Scientist: The target is a Clr5 domain-containing protein from Zopfia rhizophila CBS 207.26, possibly just one domain of it: MPGGRPPINLDNYQLEMAALFHEGLTFKQITKHLHEQYNLNVNLRTIKRCFRNWRIVRCLPTKVKEQVKK

The starting nanobody, numbered sequentially along its chain, is: QVQLVETGGGLVQAGGSLRLSCAASGSTSSIKNIGWFRQAPGKEREFVATINWNSGSPYYADSVKGRFTISRDNGKNMVYLQMHSLKPEDTAIYYCAALADDDDDPDYYKVYWGQGTQVTVSS

Structure prediction before any mutation:
């Protein structure tokens, strides 16, 4: 329902969501986590937009990081 | 690049209180959010509490709401977790974590972790 409900403010969940993302959870899994833990009904597009706006990206794969350290 | 050091863990009786401290150093002006996670043996790490670095606005996991208080000491780069009414289920390693600039790519953010401090609640 576009334009009918104000966007959910996810700033309170930023640290938790970032931690889950860097642990390897997908955006879909993070959406499920928010639903199960907080009864939040947030669509996948909103989650993707939050991470983009927050400038949070996946860490480099462990394999690449190991090569760089050597 | 942010370094986090937790202190204040220990053994406490059920119903007791304990205060954890997290000292942040390095590029602390880049911190967006800072808070606490915990991991009990055989369980996944879970969120406990967070505080917005600039506004001081706190947020808590349901399991600790009303019993734990997160706060920040202005000007000292210290974050505290005051724990009251402790239960055996609160037994875990408590980790301080901060979202701040990635030291390899400062246009992006990453989560920095402390080494953890053990909290044990006996019945």
């Amino acid at each position: 329902m576009p334009g009918g409900r104000p966007p959910i403010n996810l700033d309170n969940y930023q640290l938790e969501m970032a931690a889950l993302f860097h642990e390897g959870l997908t955006f879909k899994q993070i959406t499920k986590h928010l639903h199960e833990q907080y009864n939040l009904n947030v669509n996948l597009r909103t989650i993707k937009r939050c991470f983009r706006n927050w400038r949070i990206v996946r860490c480099l794969p462990t394999k690449v990081k190991e090569q760089v350290k050597k | 690049q942010v370094q986090l050091v937790e202190t204040g863990g220990g053994l406490v009786q059920a119903g007791g209180s304990l205060r954890l401290s997290c000292a942040a150093s390095g590029s602390t002006s880049s911190i967006k959010n800072i808070g606490w996670f915990r991991q009990a043996p055989g369980k996944e790490r879970e969120f406990v509490a967070t505080i917005n670095w600039n506004s001081g606005s706190p947020y808590y996991a349901d399991s600790v709401k009303g019993r734990f208080t997160i706060s920040r000491d202005n000007g000292k780069n210290m974050v505290y977790l005051q724990m009251h009414s402790l239960k055996p289920e609160d037994t875990a390693i408590y980790y301080c974590a901060a979202l701040a600039d990635d030291d390899d790519d400062p246009d992006y953010y990453k989560v920095y972790w402390g080494q953890g401090t053990q909290v044990t609640v006996s019945s």

Colleague: Every structure and every change in binding here is a prediction, not a measurement.

Scientist: The first step is Tyr109→Gly/Lys110→Leu, in the binder's CDR3 loop. What happens?

Colleague: Predicted binding is about the same, so the starting design remains our template. Position 109 loses its packing against target Trp54 and Arg55, but keeps its backbone hydrogen bond to Arg55 and adds one to Val57. Lys110 only grazes target His22, whereas leucine rests against target Leu60. Gains and losses may cancel.

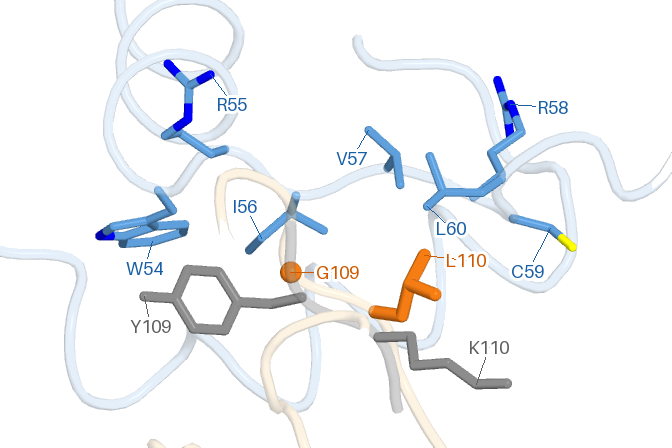
Tyr109→Gly/Lys110→Leu beside target Trp54 through Leu60, with old side chains gray, new ones orange and target residues blue. Here and below, any dashes link polar atoms that lie close in one sampled model; the text goes by what most predictions agree on, which may be fewer bonds.

Scientist: What about Lys32→His in CDR1 with Leu99→Trp in CDR3?

Colleague: Lys32→His/Leu99→Trp comes out far behind in the prediction, with no reliable placement on the target. Lys32 hardly reaches target Gln14, but Leu99 packs against both Gln14 and Ile56. Tryptophan may be too bulky there, though either swap could be responsible.

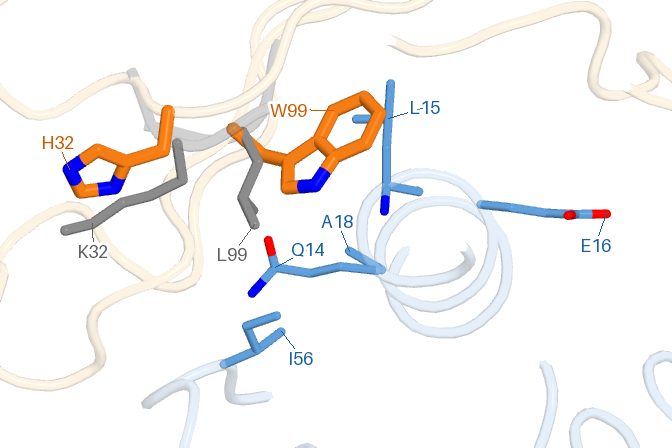
Lys32→His/Leu99→Trp overlaid on the template's pose, near target Gln14, Leu15 and Ile56.

Scientist: And Asn52→Lys/Lys110→Leu, in CDR2 and CDR3?

Colleague: That pair is predicted to strengthen binding and becomes the template. Leu110 now packs against target Val57 and Cys59, nonpolar company that should suit it better than lysine. Asn52 has no consistent partner, while Lys52 brings a positive charge just within reach of target Asp11. The binder's Trp113 also gains a hydrogen bond to target His22. Neither swap is tested alone, so the credit is shared.

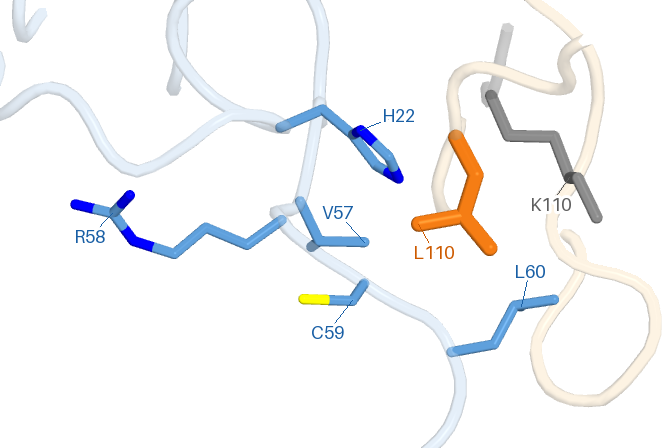
Lys110→Leu with target His22 and Val57 through Leu60.

Scientist: From that template, how does Leu99→Tyr/Leu110→Ile fare?

Colleague: It is much less likely to bind, by the model, and has no dependable pose. It replaces the leucine against target Gln14 and Ile56 and the one against Val57 and Cys59. Tyrosine adds a ring and isoleucine branches closer to the backbone, so either could spoil the fit.

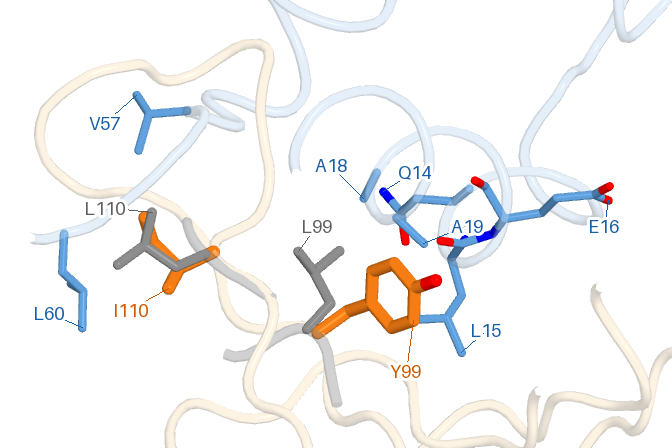
Leu99→Tyr/Leu110→Ile placed on the template's pose, near target Gln14, Ala18, Val57 and Leu60.

Scientist: What does Lys32→Tyr do by itself?

Colleague: It is predicted to weaken binding sharply, leaving the complex unresolved. Lys32 has no lasting target contact in this template, so contacts don't explain it. Perhaps CDR1 takes a different shape. It also means the earlier failure can't be pinned on Trp99, since position 32 changes there too.

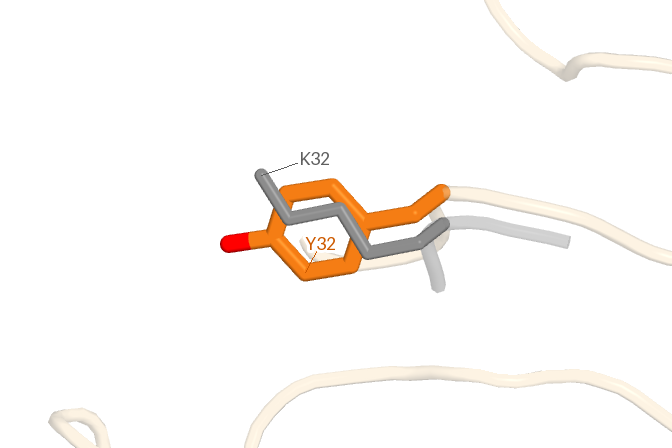
Lys32→Tyr, with no target residue near enough to show.

Scientist: How about Asp107→Gly, in CDR3?

Colleague: This comes out ahead in the prediction, and we carry it forward. Aspartate and glycine both merely brush target Arg55. The differences are next door: the binder's Tyr109 gains packing against target Ile56, while its Tyr108 loses packing against Arg55. Glycine allows backbone angles that other residues resist, which may let the loop settle better against the target.

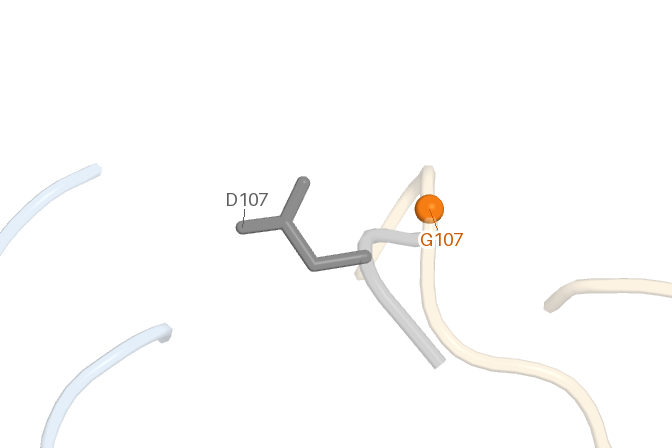
Asp107→Gly, with the old binder overlaid on the new pose and no target residue close enough to draw.

Scientist: Next is Ala98→Arg/Leu99→Met, near the start of CDR3.

Colleague: The model makes it far less likely to bind and finds no convincing arrangement. Ala98 lightly touches target Leu15, a hydrophobic neighbor that probably suits a charged arginine poorly. Methionine might also fail to reproduce leucine's packing on target Gln14 and Ile56. The two effects can't be separated.

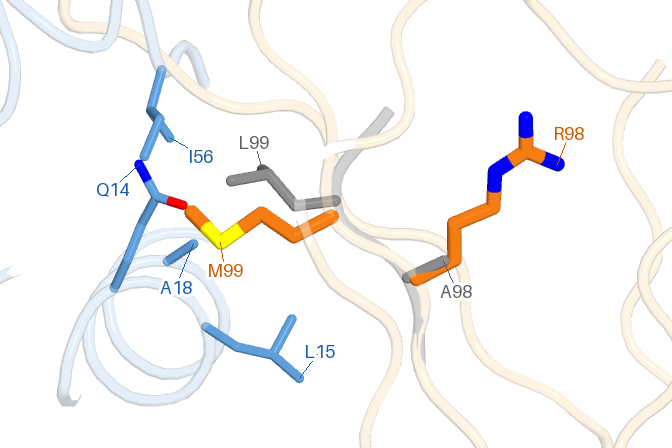
Ala98→Arg/Leu99→Met superimposed on the template's pose, beside target Gln14, Leu15, Ala18 and Ile56.

Scientist: And Gly35→Asp, at the end of CDR1?

Colleague: It falls far behind in the prediction, without a trustworthy pose. Gly35 just touches target Leu15, which the binder's Phe37 and Thr50 pack against. Any side chain might crowd that spot, and aspartate would also bring a negative charge close to target Glu16.

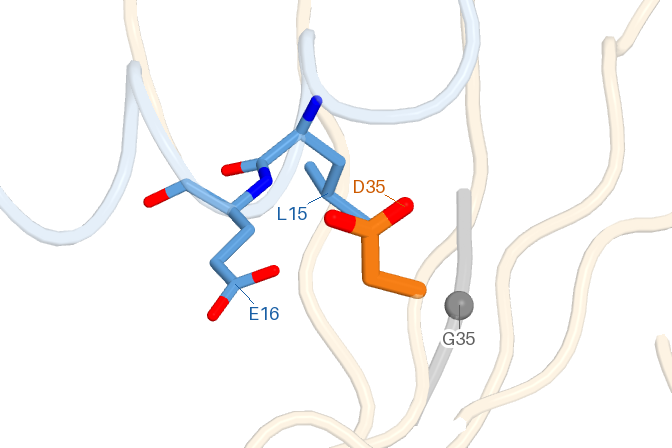
Gly35→Asp laid onto the template's pose, next to target Leu15 and Glu16.

Scientist: What if the side chain is nonpolar, as in Gly35→Val/Asp105→Val?

Colleague: Again binding is predicted to weaken greatly, and the placement is uncertain. That fits a shortage of room beside target Leu15, whatever the charge. But Asp105, in CDR3, packs against target Leu60, and replacing it could contribute.

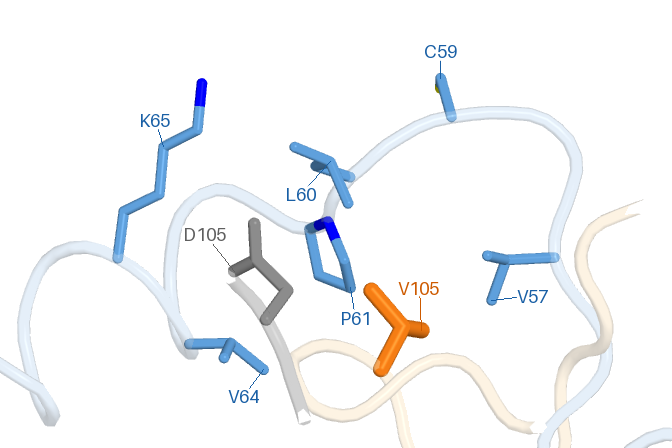
Asp105→Val on the template's pose, with target Val57, Leu60, Pro61 and Lys65.

Scientist: What comes of Gly107→Asp/Tyr109→Pro?

Colleague: It comes out behind in the prediction. Tyr109 makes backbone hydrogen bonds with target Arg55 and Val57, and proline, which has no backbone NH, loses them along with the packing on Ile56. The binder's Asp107 and Tyr108 gain hydrogen bonds to Arg55, but its Leu110 leaves target Val57 and its Arg45 loses a salt bridge to target Glu23. Broken backbone pairing is a plausible cause, though undoing the helpful glycine could be enough.

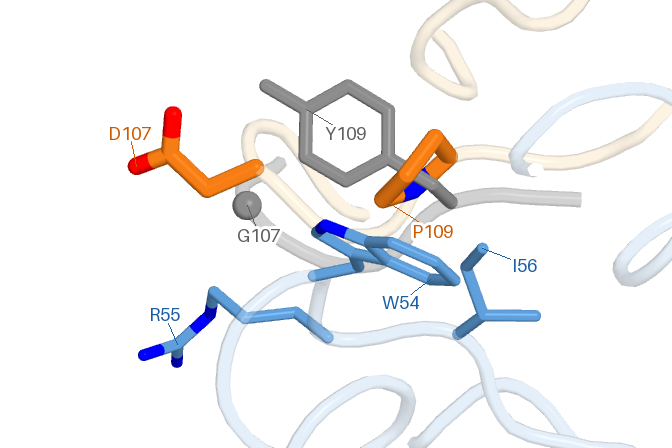
Gly107→Asp/Tyr109→Pro alongside target Trp54, Arg55 and Ile56.

Scientist: Back in CDR1, how does Asn33→His do?

Colleague: By the model, it is less likely to bind. Asn33 hydrogen-bonds to target Gln14 and packs against Leu15. Histidine packs against both but drops the hydrogen bond. The binder's Lys32 picks one up to Gln14, while its Val111 loses contact with target His22. The rigid ring may fit this site less well than the small amide.

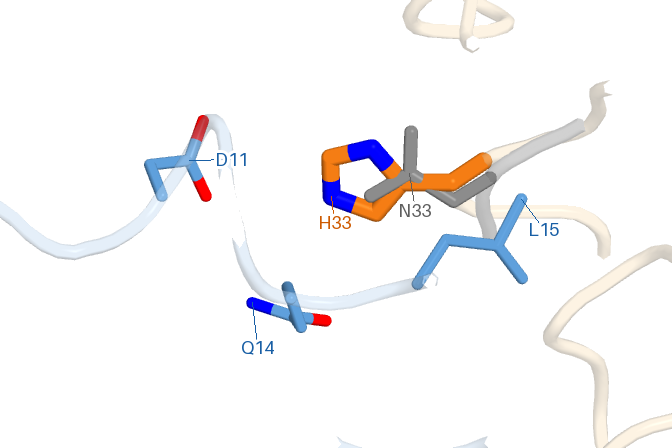
Asn33→His near target Asp11, Gln14 and Leu15.

Scientist: And Leu99→Phe/Asp105→Ser?

Colleague: A large drop in predicted binding, with no credible pose. The swaps replace residues that pack against target Gln14 and Ile56, and against Leu60. Every replacement of Leu99 so far accompanies a severe loss, which suggests a close fit for leucine, but each comes with a second swap.

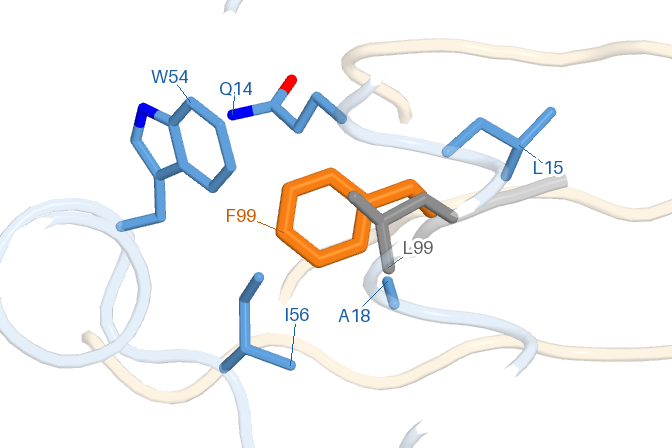
Leu99→Phe with target Gln14, Ala18, Trp54 and Ile56.

Scientist: What does Asp105→Glu do alone?

Colleague: The prediction is essentially unchanged, so the template stays. Glutamate keeps the charge but gives up the packing on target Leu60 and finds no stable partner. That contact seems dispensable, which shifts suspicion toward Val35 and Phe99 in the earlier pairs.

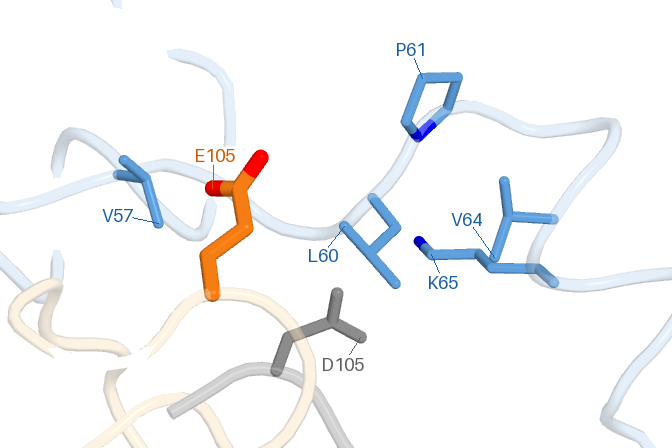
Asp105→Glu near target Leu60, Pro61 and Lys65.

Scientist: And Ala98→Met?

Colleague: It comes out level in the prediction, and we keep alanine. Methionine, too, only skims target Leu15. The binder's Leu99 gains packing on target Ala18, while its Asn33 loses the hydrogen bond to target Gln14. So a longer, uncharged side chain is tolerated at 98, and losing that bond isn't always costly.

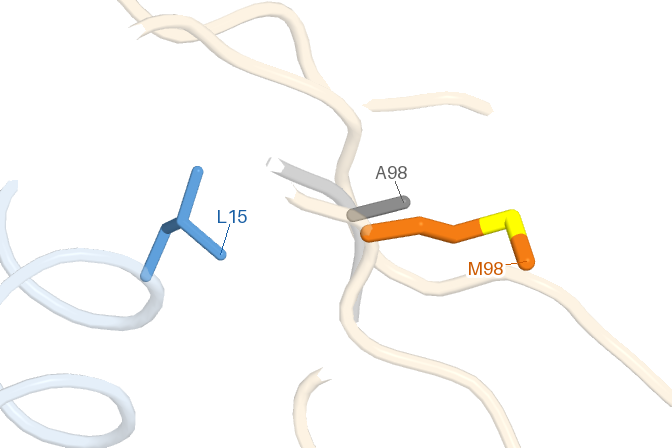
Ala98→Met beside target Leu15.

Scientist: How does Tyr59→Leu/Leu110→Val turn out, in CDR2 and CDR3?

Colleague: It is predicted to weaken binding substantially. Leu59 still packs against target Asn12 and Tyr13, but can't make tyrosine's hydrogen bond to Tyr13. The shorter Val110 keeps target Val57 and trades Arg58 for Cys59. A new salt bridge from the binder's Asp104 to target Lys65 doesn't make up the difference. Losing the ring at 59 or shortening 110 could each matter.

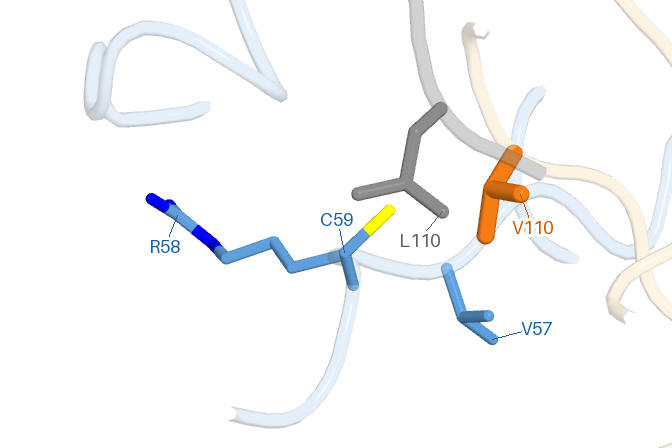
Leu110→Val against target Val57, Arg58 and Cys59.

Scientist: What about Gly35→Pro/Gly107→Lys?

Colleague: That lands far behind in the prediction, with no settled binding position. Proline may distort the backbone or crowd target Leu15, in keeping with the other swaps at 35. Lysine gives up glycine's flexibility and puts a positive charge near target Arg55. Either could do harm.

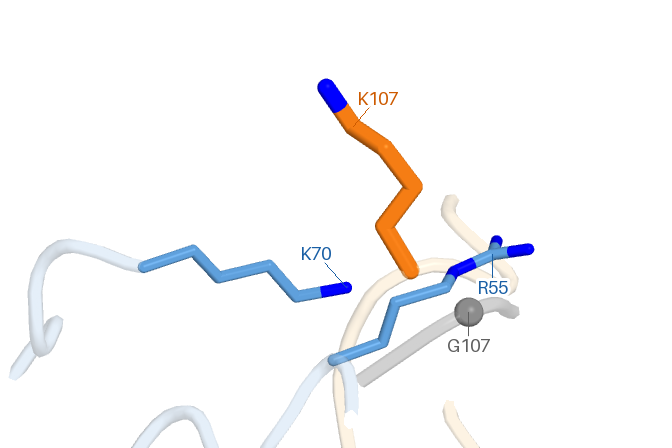
Gly107→Lys with target Arg55 and Lys70.

Scientist: And Tyr59→His/Asp105→Tyr?

Colleague: It is about as likely to bind as the template, by the model, so we don't adopt it. His59 packs against target Asn12 but loses Tyr13, hydrogen bond included. Tyr105 packs against target Leu60 as aspartate does. Unless Tyr105 is compensating, that hydrogen bond isn't essential, and a flat ring at 59 may be what counts.

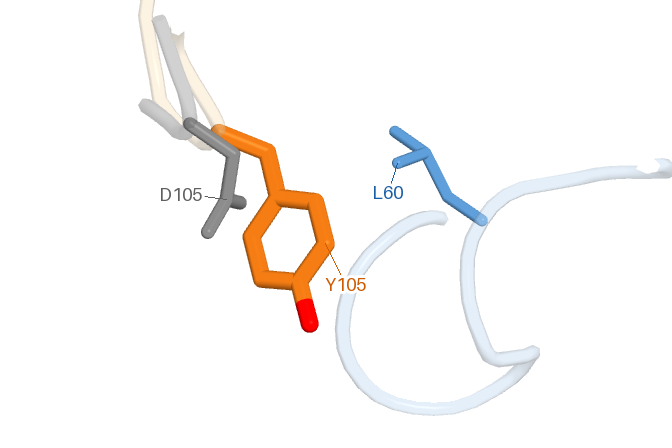
Asp105→Tyr near target Leu60, with the old binder overlaid on the new pose.

Scientist: What happens with Asn33→Lys/Tyr109→Val?

Colleague: Predicted binding holds about steady, and the template stands. Lys33 keeps the hydrogen bond to target Gln14 and adds a salt bridge to Asp11, but no longer packs on Leu15. Val109 preserves the backbone bonds to target Arg55 and Val57 and the packing on Arg55 and Ile56. As with glycine earlier, the backbone at 109 seems to matter more than the ring.

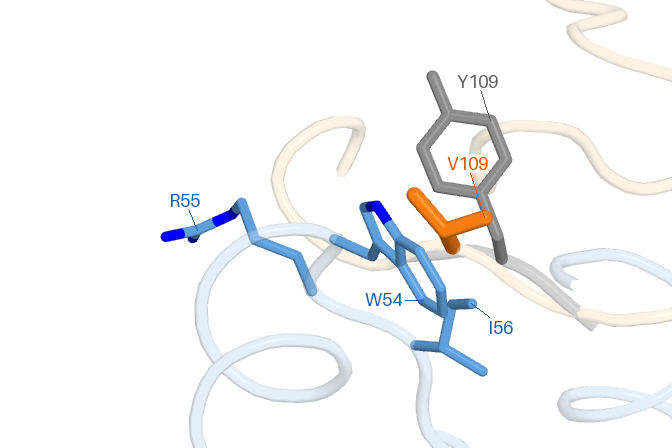
Tyr109→Val alongside target Trp54, Arg55 and Ile56.

Scientist: And Tyr59→Val/Ala97→Tyr?

Colleague: The pair trails far behind in the prediction, and no pose is well supported. Valine removes the ring that lies against target Asn12 and Tyr13. Ala97, at the base of CDR3, sits at the edge of target Leu15, where a tyrosine may have no room. The blame could lie with either.

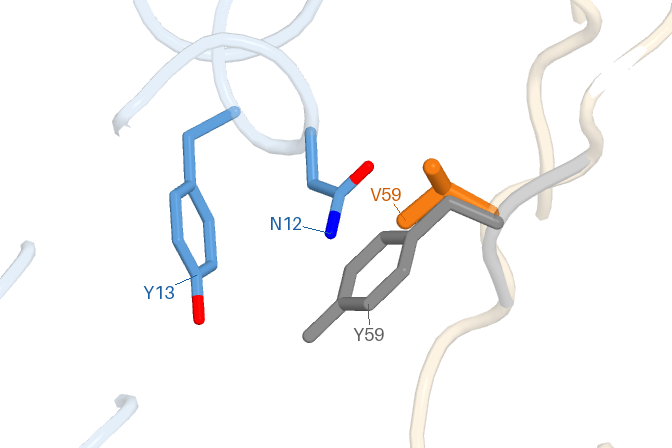
Tyr59→Val set on the template's pose, beside target Asn12 and Tyr13.

Scientist: Which design is best overall?

Colleague: The one carrying Asn52→Lys/Asp107→Gly/Lys110→Leu. It comes out far ahead of the start in the prediction, with a confidently modelled interface in which Lys52 forms a salt bridge to target Asp11.

Its sequence is: QVQLVETGGGLVQAGGSLRLSCAASGSTSSIKNIGWFRQAPGKEREFVATIKWNSGSPYYADSVKGRFTISRDNGKNMVYLQMHSLKPEDTAIYYCAALADDDDDPGYYLVYWGQGTQVTVSS

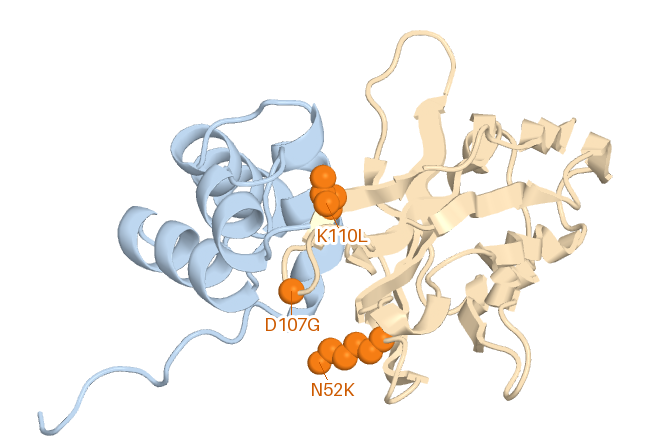
The whole final complex, with the target pale blue, the binder pale orange and side chains that differ from the start as orange spheres.

Scientist: So what does this target want from a binder?

Colleague: The predictions favor a close, largely nonpolar fit over its helical face from Gln14 to His22, supplied by the binder's Phe37, Phe47, Thr50, Leu99, Val111 and Trp113. Around that they favor polar and charged partners: the binder's Asn33 for target Gln14, Lys52 for Asp11 and Arg45 for Glu23. A ring at binder position 59 appears to suit target Asn12.

Along the target's loop from Arg55 to Arg58, they favor a CDR3 with glycine at 107, a backbone free to hydrogen-bond at 109 and leucine at 110. There is some latitude at 105, and for methionine at 98.

They argue against replacing the binder's Gly35, and against tyrosine at 32 or histidine at 33. With less certainty, since these swaps come only in pairs, they also disfavor replacing Leu99 or Leu110, and putting proline at 109, leucine or valine at 59, tyrosine at 97 or arginine at 98.